# Fitting an antibody to a DUF2141 protein

How does an antibody grip a site made mostly of loops, where greasy side chains and exposed backbone lie among charged residues? It must cover the nonpolar surface while leaving polar groups with partners. Here the target is a bacterial DUF2141 domain-containing protein, and the binder is an antibody Fv.

Target sequence: MLLLGLAGQGKAMDVDVIARGLRNHEGSVLFALFIEPRGFPGRGELAAMRVEVPIDADQVQARFSDVPDGQALAVAVLHDEDGDKRMATGLFGMPKEGFGVSRNPRILFGPPRFEDARLVPVPGQPIIIDMKYF

Starting binder: VH: EVQLVQSGPEVKKPGASIKVSCRASGYTFTDYLVTWVRQAPGQGLEWMGWIFPRIGETNSAQKFQGRVTMTTDTSTSTAYMEVRSLRSDDTAVYYCARSDWGFDEDYYKEYWGQGTLVTVSS VL: DIVMTQSPLSLPVTLGQPASISCRSSRGLNSDDGKNYLNWFQQRPGQSPRRLIHNANNRDSGVPDRFSGSGSRTDFTLKISRVEAEDVGVYYCMQTRDEPFTFGQGTKVEIK

Co-folded model of the target and the binder:
């Protein structure tokens, strides 16, 4: 369990994230929550929090607990179809596995930017991420 | 190695269409975007748009929407760019290019076709 | 659209001397990730463009270290520390911050 090291309002919330549009039920879905641009989106080991969810439907949900209220963040989601827990990309290129980020920006021309995926979560309102396959 | 070979120069009349080809080799064609850029004689470079061959998705600058169609033939690893209703100000060298990028800010490299001169005159 | 303005448009240079080209954008090219989305290209006479610098200050593979990029937000500079004969050509900046991507007008570098 990773702690968020932010001096906040003293309140914390659960952040629910839904990955939808999975092309199959193979493998699992890796969710990575970033509170800063470093490592976003592909360096999940630098994320503040990570959750792995098995697939039993065409969409899956993860919950991030104890997120400080008012925390700006971005979420990256990988459909890890072969179980290697890594974002598969071509040589110098596009992701080959299902991938998505919060706010669903266009990601075909270059890696998604943290600023384009960044949001402040609203209590009771899940973050919806549409999976994109390349 | 990586090569982008374009079709030869063409002369067209106003109102005609031109379809420029860009044949790729030395890499997996469906893994990378193809970008189109043009350059009027003695002028600077102008970005036109891109196509992603695996899924056929495109985006182009607003000034070209409606007149420009980008397509691919994955069986021949060839990208095409068609300009319809040609005007004299469409006279330019048209380039295809492939740009790499990675999520890790690793090494980037671009590859460019040799250019295709399209002359629009009566 | 983001307008890119280069200066000078024509740059006569002496072999072995430094050269400097400015590029200014109508909007900021920076992001909260610390990157500036600005590339530099070289086009030698009769050749296709070649990217020299990506993200303002990163040399592409195979580009000589006499080329360097600097600047941030709206103001950028390409420097050639010691001009060589093969550096003749037109240099372009291009922003990749927002589509449509846009080029500067070009700076023609000539020996003399």
């Amino acid at each position: 369990m990773l702690l968020l090291g932010l001096a906040g309002q003293g309140k914390a919330m659960d952040v629910d994230v839904i990955a939808r549009g999975l092309r199959n039920h193979e493998g699992s879905v890796l969710f990575a929550l970033f509170i800063e641009p470093r490592g976003f989106p592909g360096r999940g080991e630098l994320a503040a929090m990570r959750v792995e969810v098995p697939i039993d439907a065409d969409q899956v949900q993860a919950r991030f607990s104890d997120v400080p209220d008012g925390q700006a963040l971005a979420v990256a989601v990988l459909h890890d179809e072969d179980g290697d827990k890594r974002m598969a990309t071509g040589l110098f290129g596009m992701p080959k596995e299902g991938f998505g980020v919060s706010r669903n920006p266009r990601i075909l021309f270059g890696p998604p930017r943290f600023e384009d995926a960044r949001l402040v979560p609203v209590p009771g309102q899940p973050i919806i991420i549409d999976m994109k396959y390349f | 190695e990586v090569q982008l070979v374009q079709s030869g120069p063409e002369v067209k009349k106003p109102g005609a269409s031109i379809k420029v080809s860009c044949r790729a080799s030395g890499y997996t064609f469906t893994d990378y975007l193809v970008t189109w850029v043009r350059q009027a004689p003695g002028q600077g470079l102008e970005w036109m748009g891109w196509i992603f061959p695996r899924i056929g998705e495109t985006n182009s600058a607003q000034k070209f929407q409606g007149r420009v169609t980008m397509t691919t033939d994955t069986s021949t690893s060839t990208a095409y760019m068609e300009v319809r209703s040609l005007r004299s100000d469409d006279t330019a060298v048209y380039y295809c290019a492939r740009s790499d990028w990675g999520f890790d800010e690793d090494y980037y490299k671009e590859y460019w076709g040799q250019g295709t001169l399209v002359t629009v005159s009566s | 659209d983001i307008v890119m303005t280069q200066s000078p448009l024509s740059l006569p240079v002496t072999l072995g001397q430094p050269a400097s080209i400015s590029c200014r954008s109508s909007r900021g090219l920076n992001s909260d990730d610390g990157k500036n989305y600005l590339n530099w290209f070289q086009q030698r006479p009769g050749q296709s463009p070649r990217r020299l610098i990506h993200n303002a200050n990163n040399r592409d593979s195979g580009v000589p270290d006499r080329f360097s990029g600097s600047g941030s937000r709206t103001d950028f500079t390409l420097k050639i520390s010691r001009v060589e004969a093969e550096d003749v050509g037109v240099y372009y900046c291009m922003q990749t911050r927002d589509e449509p991507f846009t080029f500067g007008q070009g700076t023609k570098v000539e020996i003399k």

All structures and effects come from computer prediction, and none has been confirmed by experiment.

Binder residues are marked HC (heavy chain) or LC (light chain), and unmarked residues are the target's. Numbering runs sequentially along each chain. Each mutant is compared with the parent, the best design so far.

## 1. HC N59→I and LC Y37→K

Does predicted binding go up, go down or stay flat?

Result: Far down. In the parent, HC N59 rests against R106, while LC Y37 lies against R113 and hydrogen-bonds to it. The mutant has no reliable pose, so any explanation is tentative, but lysine seems a poor neighbor for an arginine.

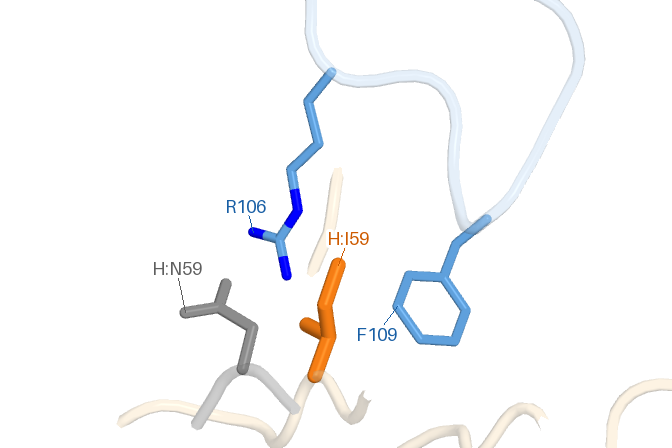
HC N59→I near R106 and F109, with the old side chain gray, the new one orange and target residues blue. Here and below, any dashes link polar atoms that lie close in one sampled model; only those that persist from model to model count as bonds in the text.

## 2. HC L33→P and HC F52→I

Is this mutant expected to bind more tightly or more loosely?

Result: More tightly, and it becomes the parent. HC P33 keeps leucine's contact with F109 and adds M94, while HC I52 retains M94 and F134. Nearby, HC E57 gains I107 and HC N59 hydrogen-bonds to R106. The smaller pair may let the loops settle closer.

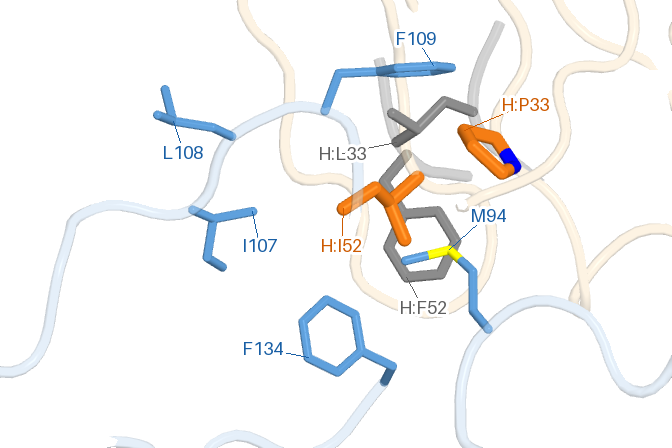
HC L33→P and HC F52→I with M94, I107, L108, F109 and F134.

## 3. LC S31→G and LC F101→H

Is this a poorer binder in the prediction?

Result: Yes, poorer. Glycine loses serine's hydrogen bond to E115. Histidine still meets F109, but its polar ring probably suits that greasy partner less. Farther away, HC D31 loses its salt bridge to K96.

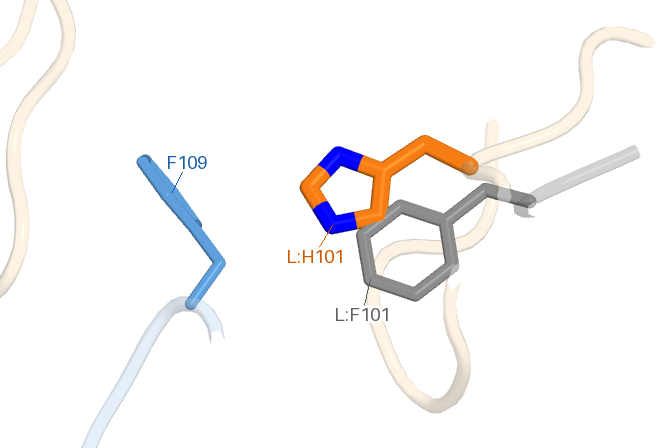
LC F101→H beside F109.

## 4. HC D31→R and HC I55→F

Do these mutations compromise modelled binding?

Result: Yes, they do. HC R31 touches M94 and F134 but gives up aspartate's K96 salt bridge and backbone hydrogen bond with M94. HC F55 keeps F134 and adds K132, apparently too little compensation, especially as HC P33 and HC I52 both leave M94.

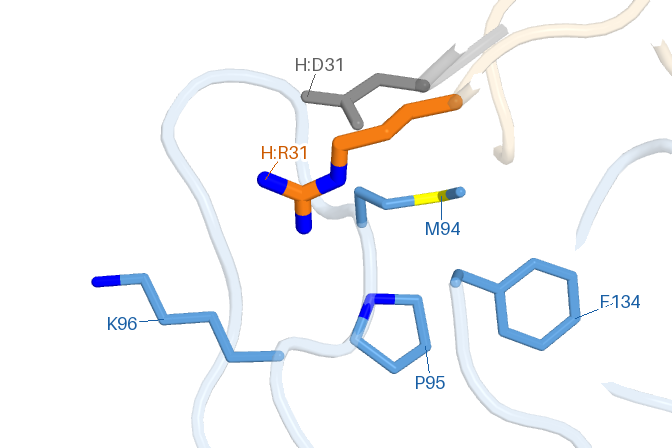
HC D31→R near M94, P95, K96 and F134, with the old binder laid onto the new pose.

## 5. HC P33→V and HC D104→N

Imagine the parent with just these changes: how would its predicted affinity compare?

Result: It is lower. Valine retains F109 but misses M94, as leucine did, suggesting that proline's ring fits this spot better. HC position 104 only grazes the target with either side chain.

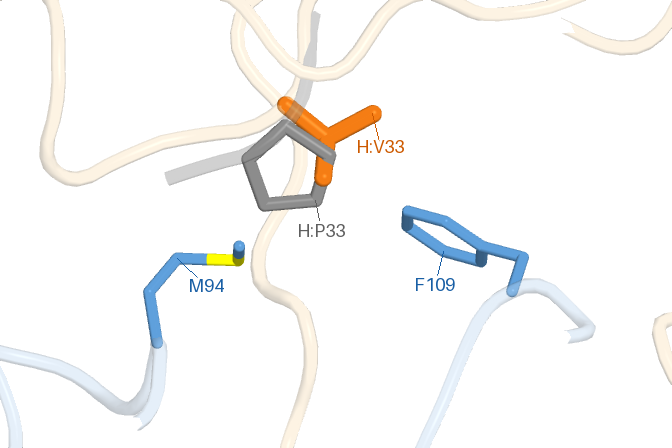
HC P33→V with M94 and F109.

## 6. HC W50→L and HC N59→Y

How does this pair rate for computed binding?

Result: Most likely beneficial, and the mutant becomes the parent. Tryptophan spans I107, L108 and F109, whereas leucine touches only F109. Tyrosine trades asparagine's R106 hydrogen bond for contact with F109, which framework residue HC W47 now reaches too. HC I52 and HC E57 pick up L108. Removing one bulky ring may let others gather around F109.

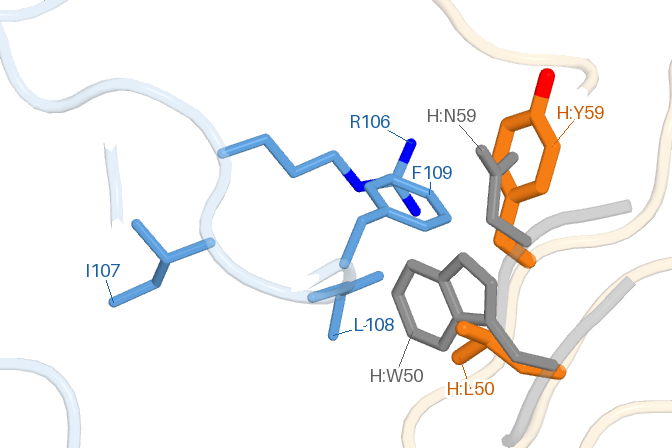
HC W50→L and HC N59→Y with R106, I107, L108 and F109.

## 7. HC D31→N and HC Y32→I

Is predicted binding up, down or flat?

Result: Down. Asparagine resembles aspartate in shape but lacks the charge to pair with K96, and the backbone bond to M94 also goes. Isoleucine keeps tyrosine's contact with F92 but loses G93. Either change could weaken the hold on this loop.

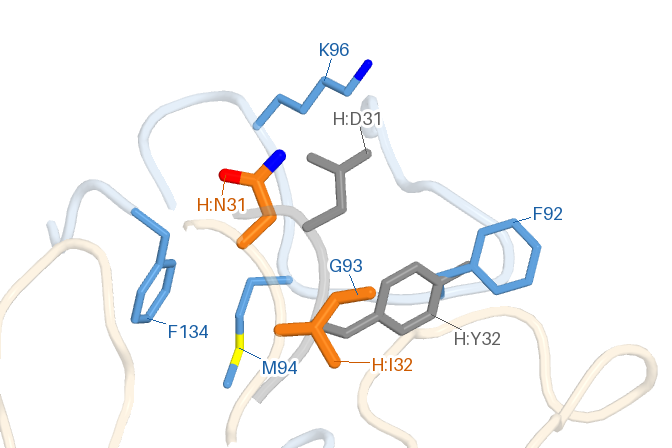
HC D31→N and HC Y32→I with F92, G93, M94, K96 and F134.

## 8. HC L50→F and HC F103→V

Does the model suggest a tighter or a looser grip?

Result: Much looser. HC F103 fits among P41, G42, P95, F99 and P111, while valine touches only L91 in a shifted pose. HC F50 meets L108 instead of F109. Valine probably underfills its pocket, and the larger residue at HC position 50 may crowd its neighbors.

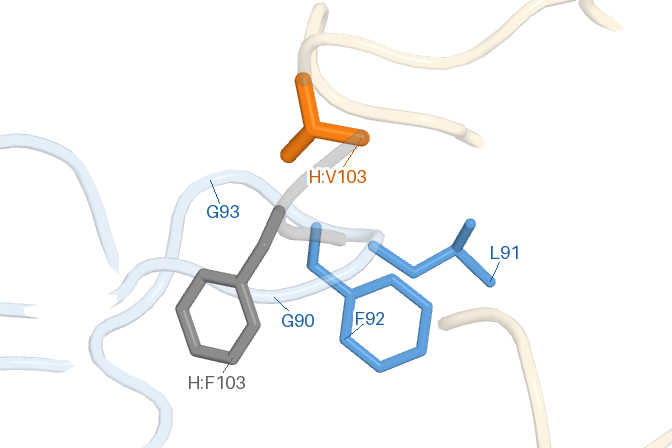
HC F103→V near G90, L91, F92 and G93, with the old binder laid onto the new pose.

## 9. HC L50→I and LC Y37→W

Is this mutant predicted to bind less well than the parent?

Result: Yes, less well. Isoleucine preserves the F109 contact. Tryptophan still lies against R113 but loses tyrosine's hydrogen bond, and the hydrogen bond to E115 passes from LC S31 to the LC D32 backbone. A ring alone may not satisfy R113.

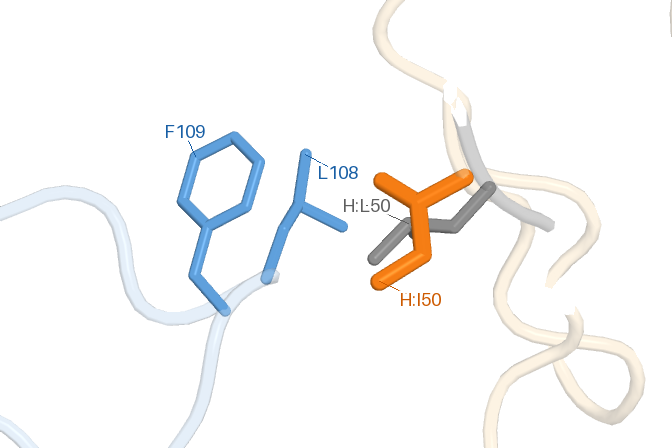
HC L50→I with L108 and F109.

## 10. LC D33→M and LC Y37→E

Is computed binding compromised?

Result: Yes, severely, and the pose changes. Aspartate only brushes P37, whereas methionine lies along G39 to G42 and touches P111. Glutamate might seem a natural partner for R113, yet it loses that contact altogether. Tyrosine's shape may matter more than an opposite charge.

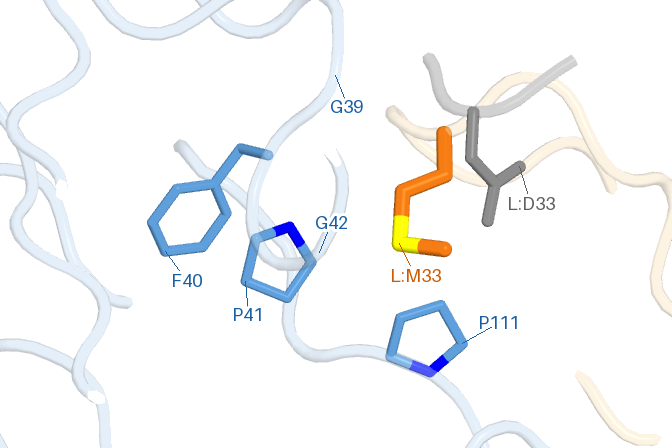
LC D33→M near G39, F40, P41, G42 and P111, with the old binder laid onto the new pose.

## 11. HC R54→K and HC Y107→E

What affinity is expected of a version differing only at these positions?

Result: Lower than the parent's. Arginine's branched tip can donate hydrogen bonds to the backbones of both P95 and F134, while lysine keeps only the F134 bond. Glutamate still touches F92, but a charge probably suits that ring less than tyrosine does.

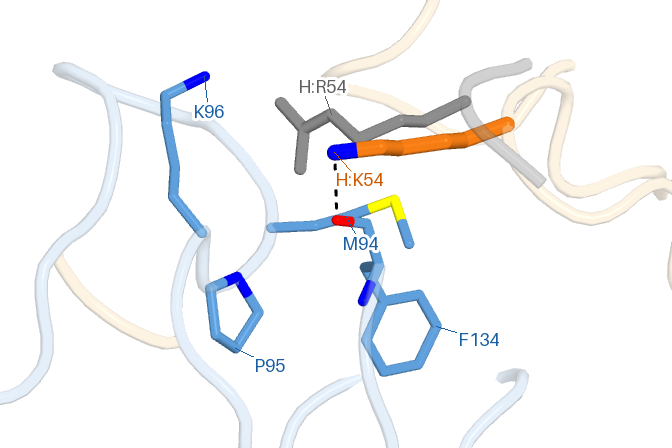
HC R54→K with M94, P95, K96 and F134.

## 12. HC L50→F and HC W101→N

How do these mutations rate in the model?

Result: Most likely very harmful, and no dependable pose emerges. In the parent, HC W101 contacts M94, P95, F99, I107, G110, P111 and F134, and hydrogen-bonds to the G93 and L108 backbones. Asparagine probably cannot fill that space, though replacing HC L50 beside F109 may contribute.

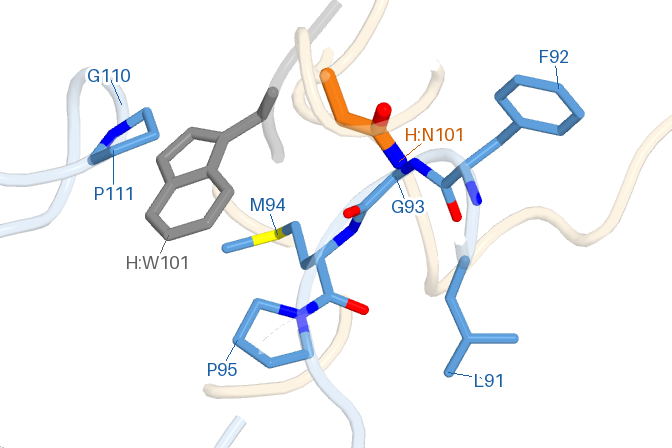
HC W101→N near L91 to P95, G110 and P111, with the mutant laid onto the earlier design's pose.

## 13. HC W101→V and LC E99→K

Up, down or flat for predicted binding?

Result: Sharply down, with the pose unresolved. Valine is nonpolar but lacks tryptophan's breadth and ring NH, so greasiness alone may not suffice. The charge reversal at LC E99, which touches F109 in the parent, could share the blame.

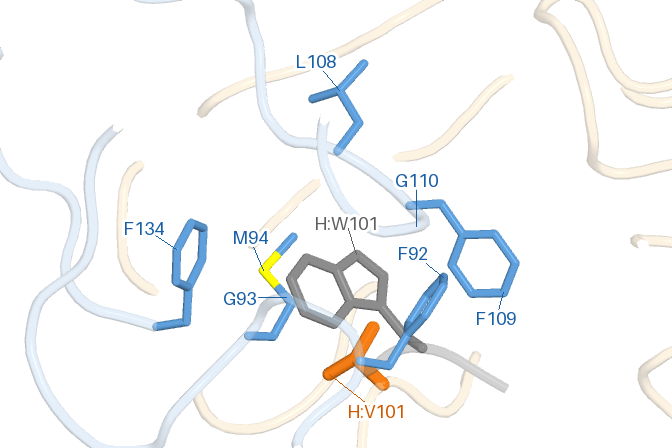
HC W101→V with F92, G93, M94, L108, F109, G110 and F134.

## 14. HC Y32→Q and LC F101→V

Is the modelled complex tighter or looser?

Result: Far looser. Glutamine abandons tyrosine's contacts with F92 and G93 and only skims M94. Valine still touches F109 but offers less surface than phenylalanine. Backbone bonds from HC D31 to M94 and HC R54 to P95 also vanish, suggesting a wider loosening.

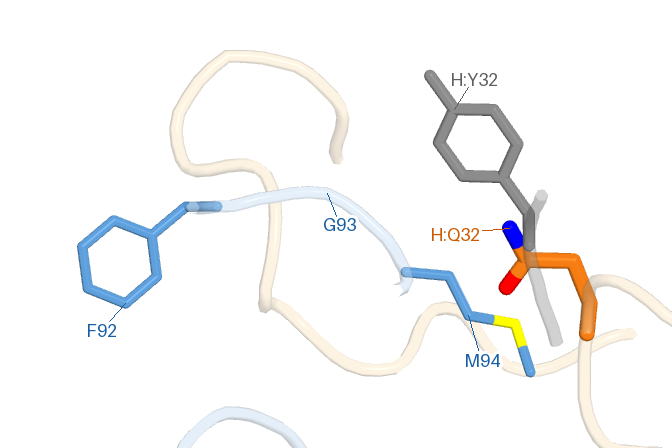
HC Y32→Q with F92, G93 and M94.

## What does this target want?

The best design is mutant 6, carrying HC L33→P, HC W50→L, HC F52→I and HC N59→Y. Its predicted binding is far better than the starting binder's, with moderate confidence in the interface.

Final binder: VH: EVQLVQSGPEVKKPGASIKVSCRASGYTFTDYPVTWVRQAPGQGLEWMGLIIPRIGETYSAQKFQGRVTMTTDTSTSTAYMEVRSLRSDDTAVYYCARSDWGFDEDYYKEYWGQGTLVTVSS VL: DIVMTQSPLSLPVTLGQPASISCRSSRGLNSDDGKNYLNWFQQRPGQSPRRLIHNANNRDSGVPDRFSGSGSRTDFTLKISRVEAEDVGVYYCMQTRDEPFTFGQGTKVEIK

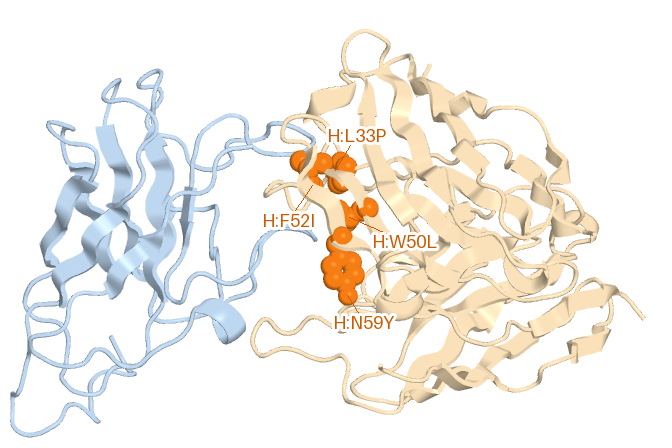
The final complex, with the target pale blue, the binder pale orange and the changed side chains as orange spheres.

Because the mutations come in pairs, each position's preference is an inference. The predictions favor large aromatics at HC W101 and HC F103, against the surface around P95, F99 and P111, and rings at HC Y32 and HC Y107 beside F92. They favor smaller nonpolar residues at HC P33, HC L50 and HC I52, with HC Y59 and LC F101 enclosing F109.

Among the polar contacts, they favor an acid at HC D31 for K96, arginine at HC R54 for the target backbone, tyrosine at LC Y37 for R113, and serine at LC S31 for E115. They argue against shrinking the central aromatics, restoring bulk at HC position 50, removing the charge at HC position 31, or placing either charge at LC position 37.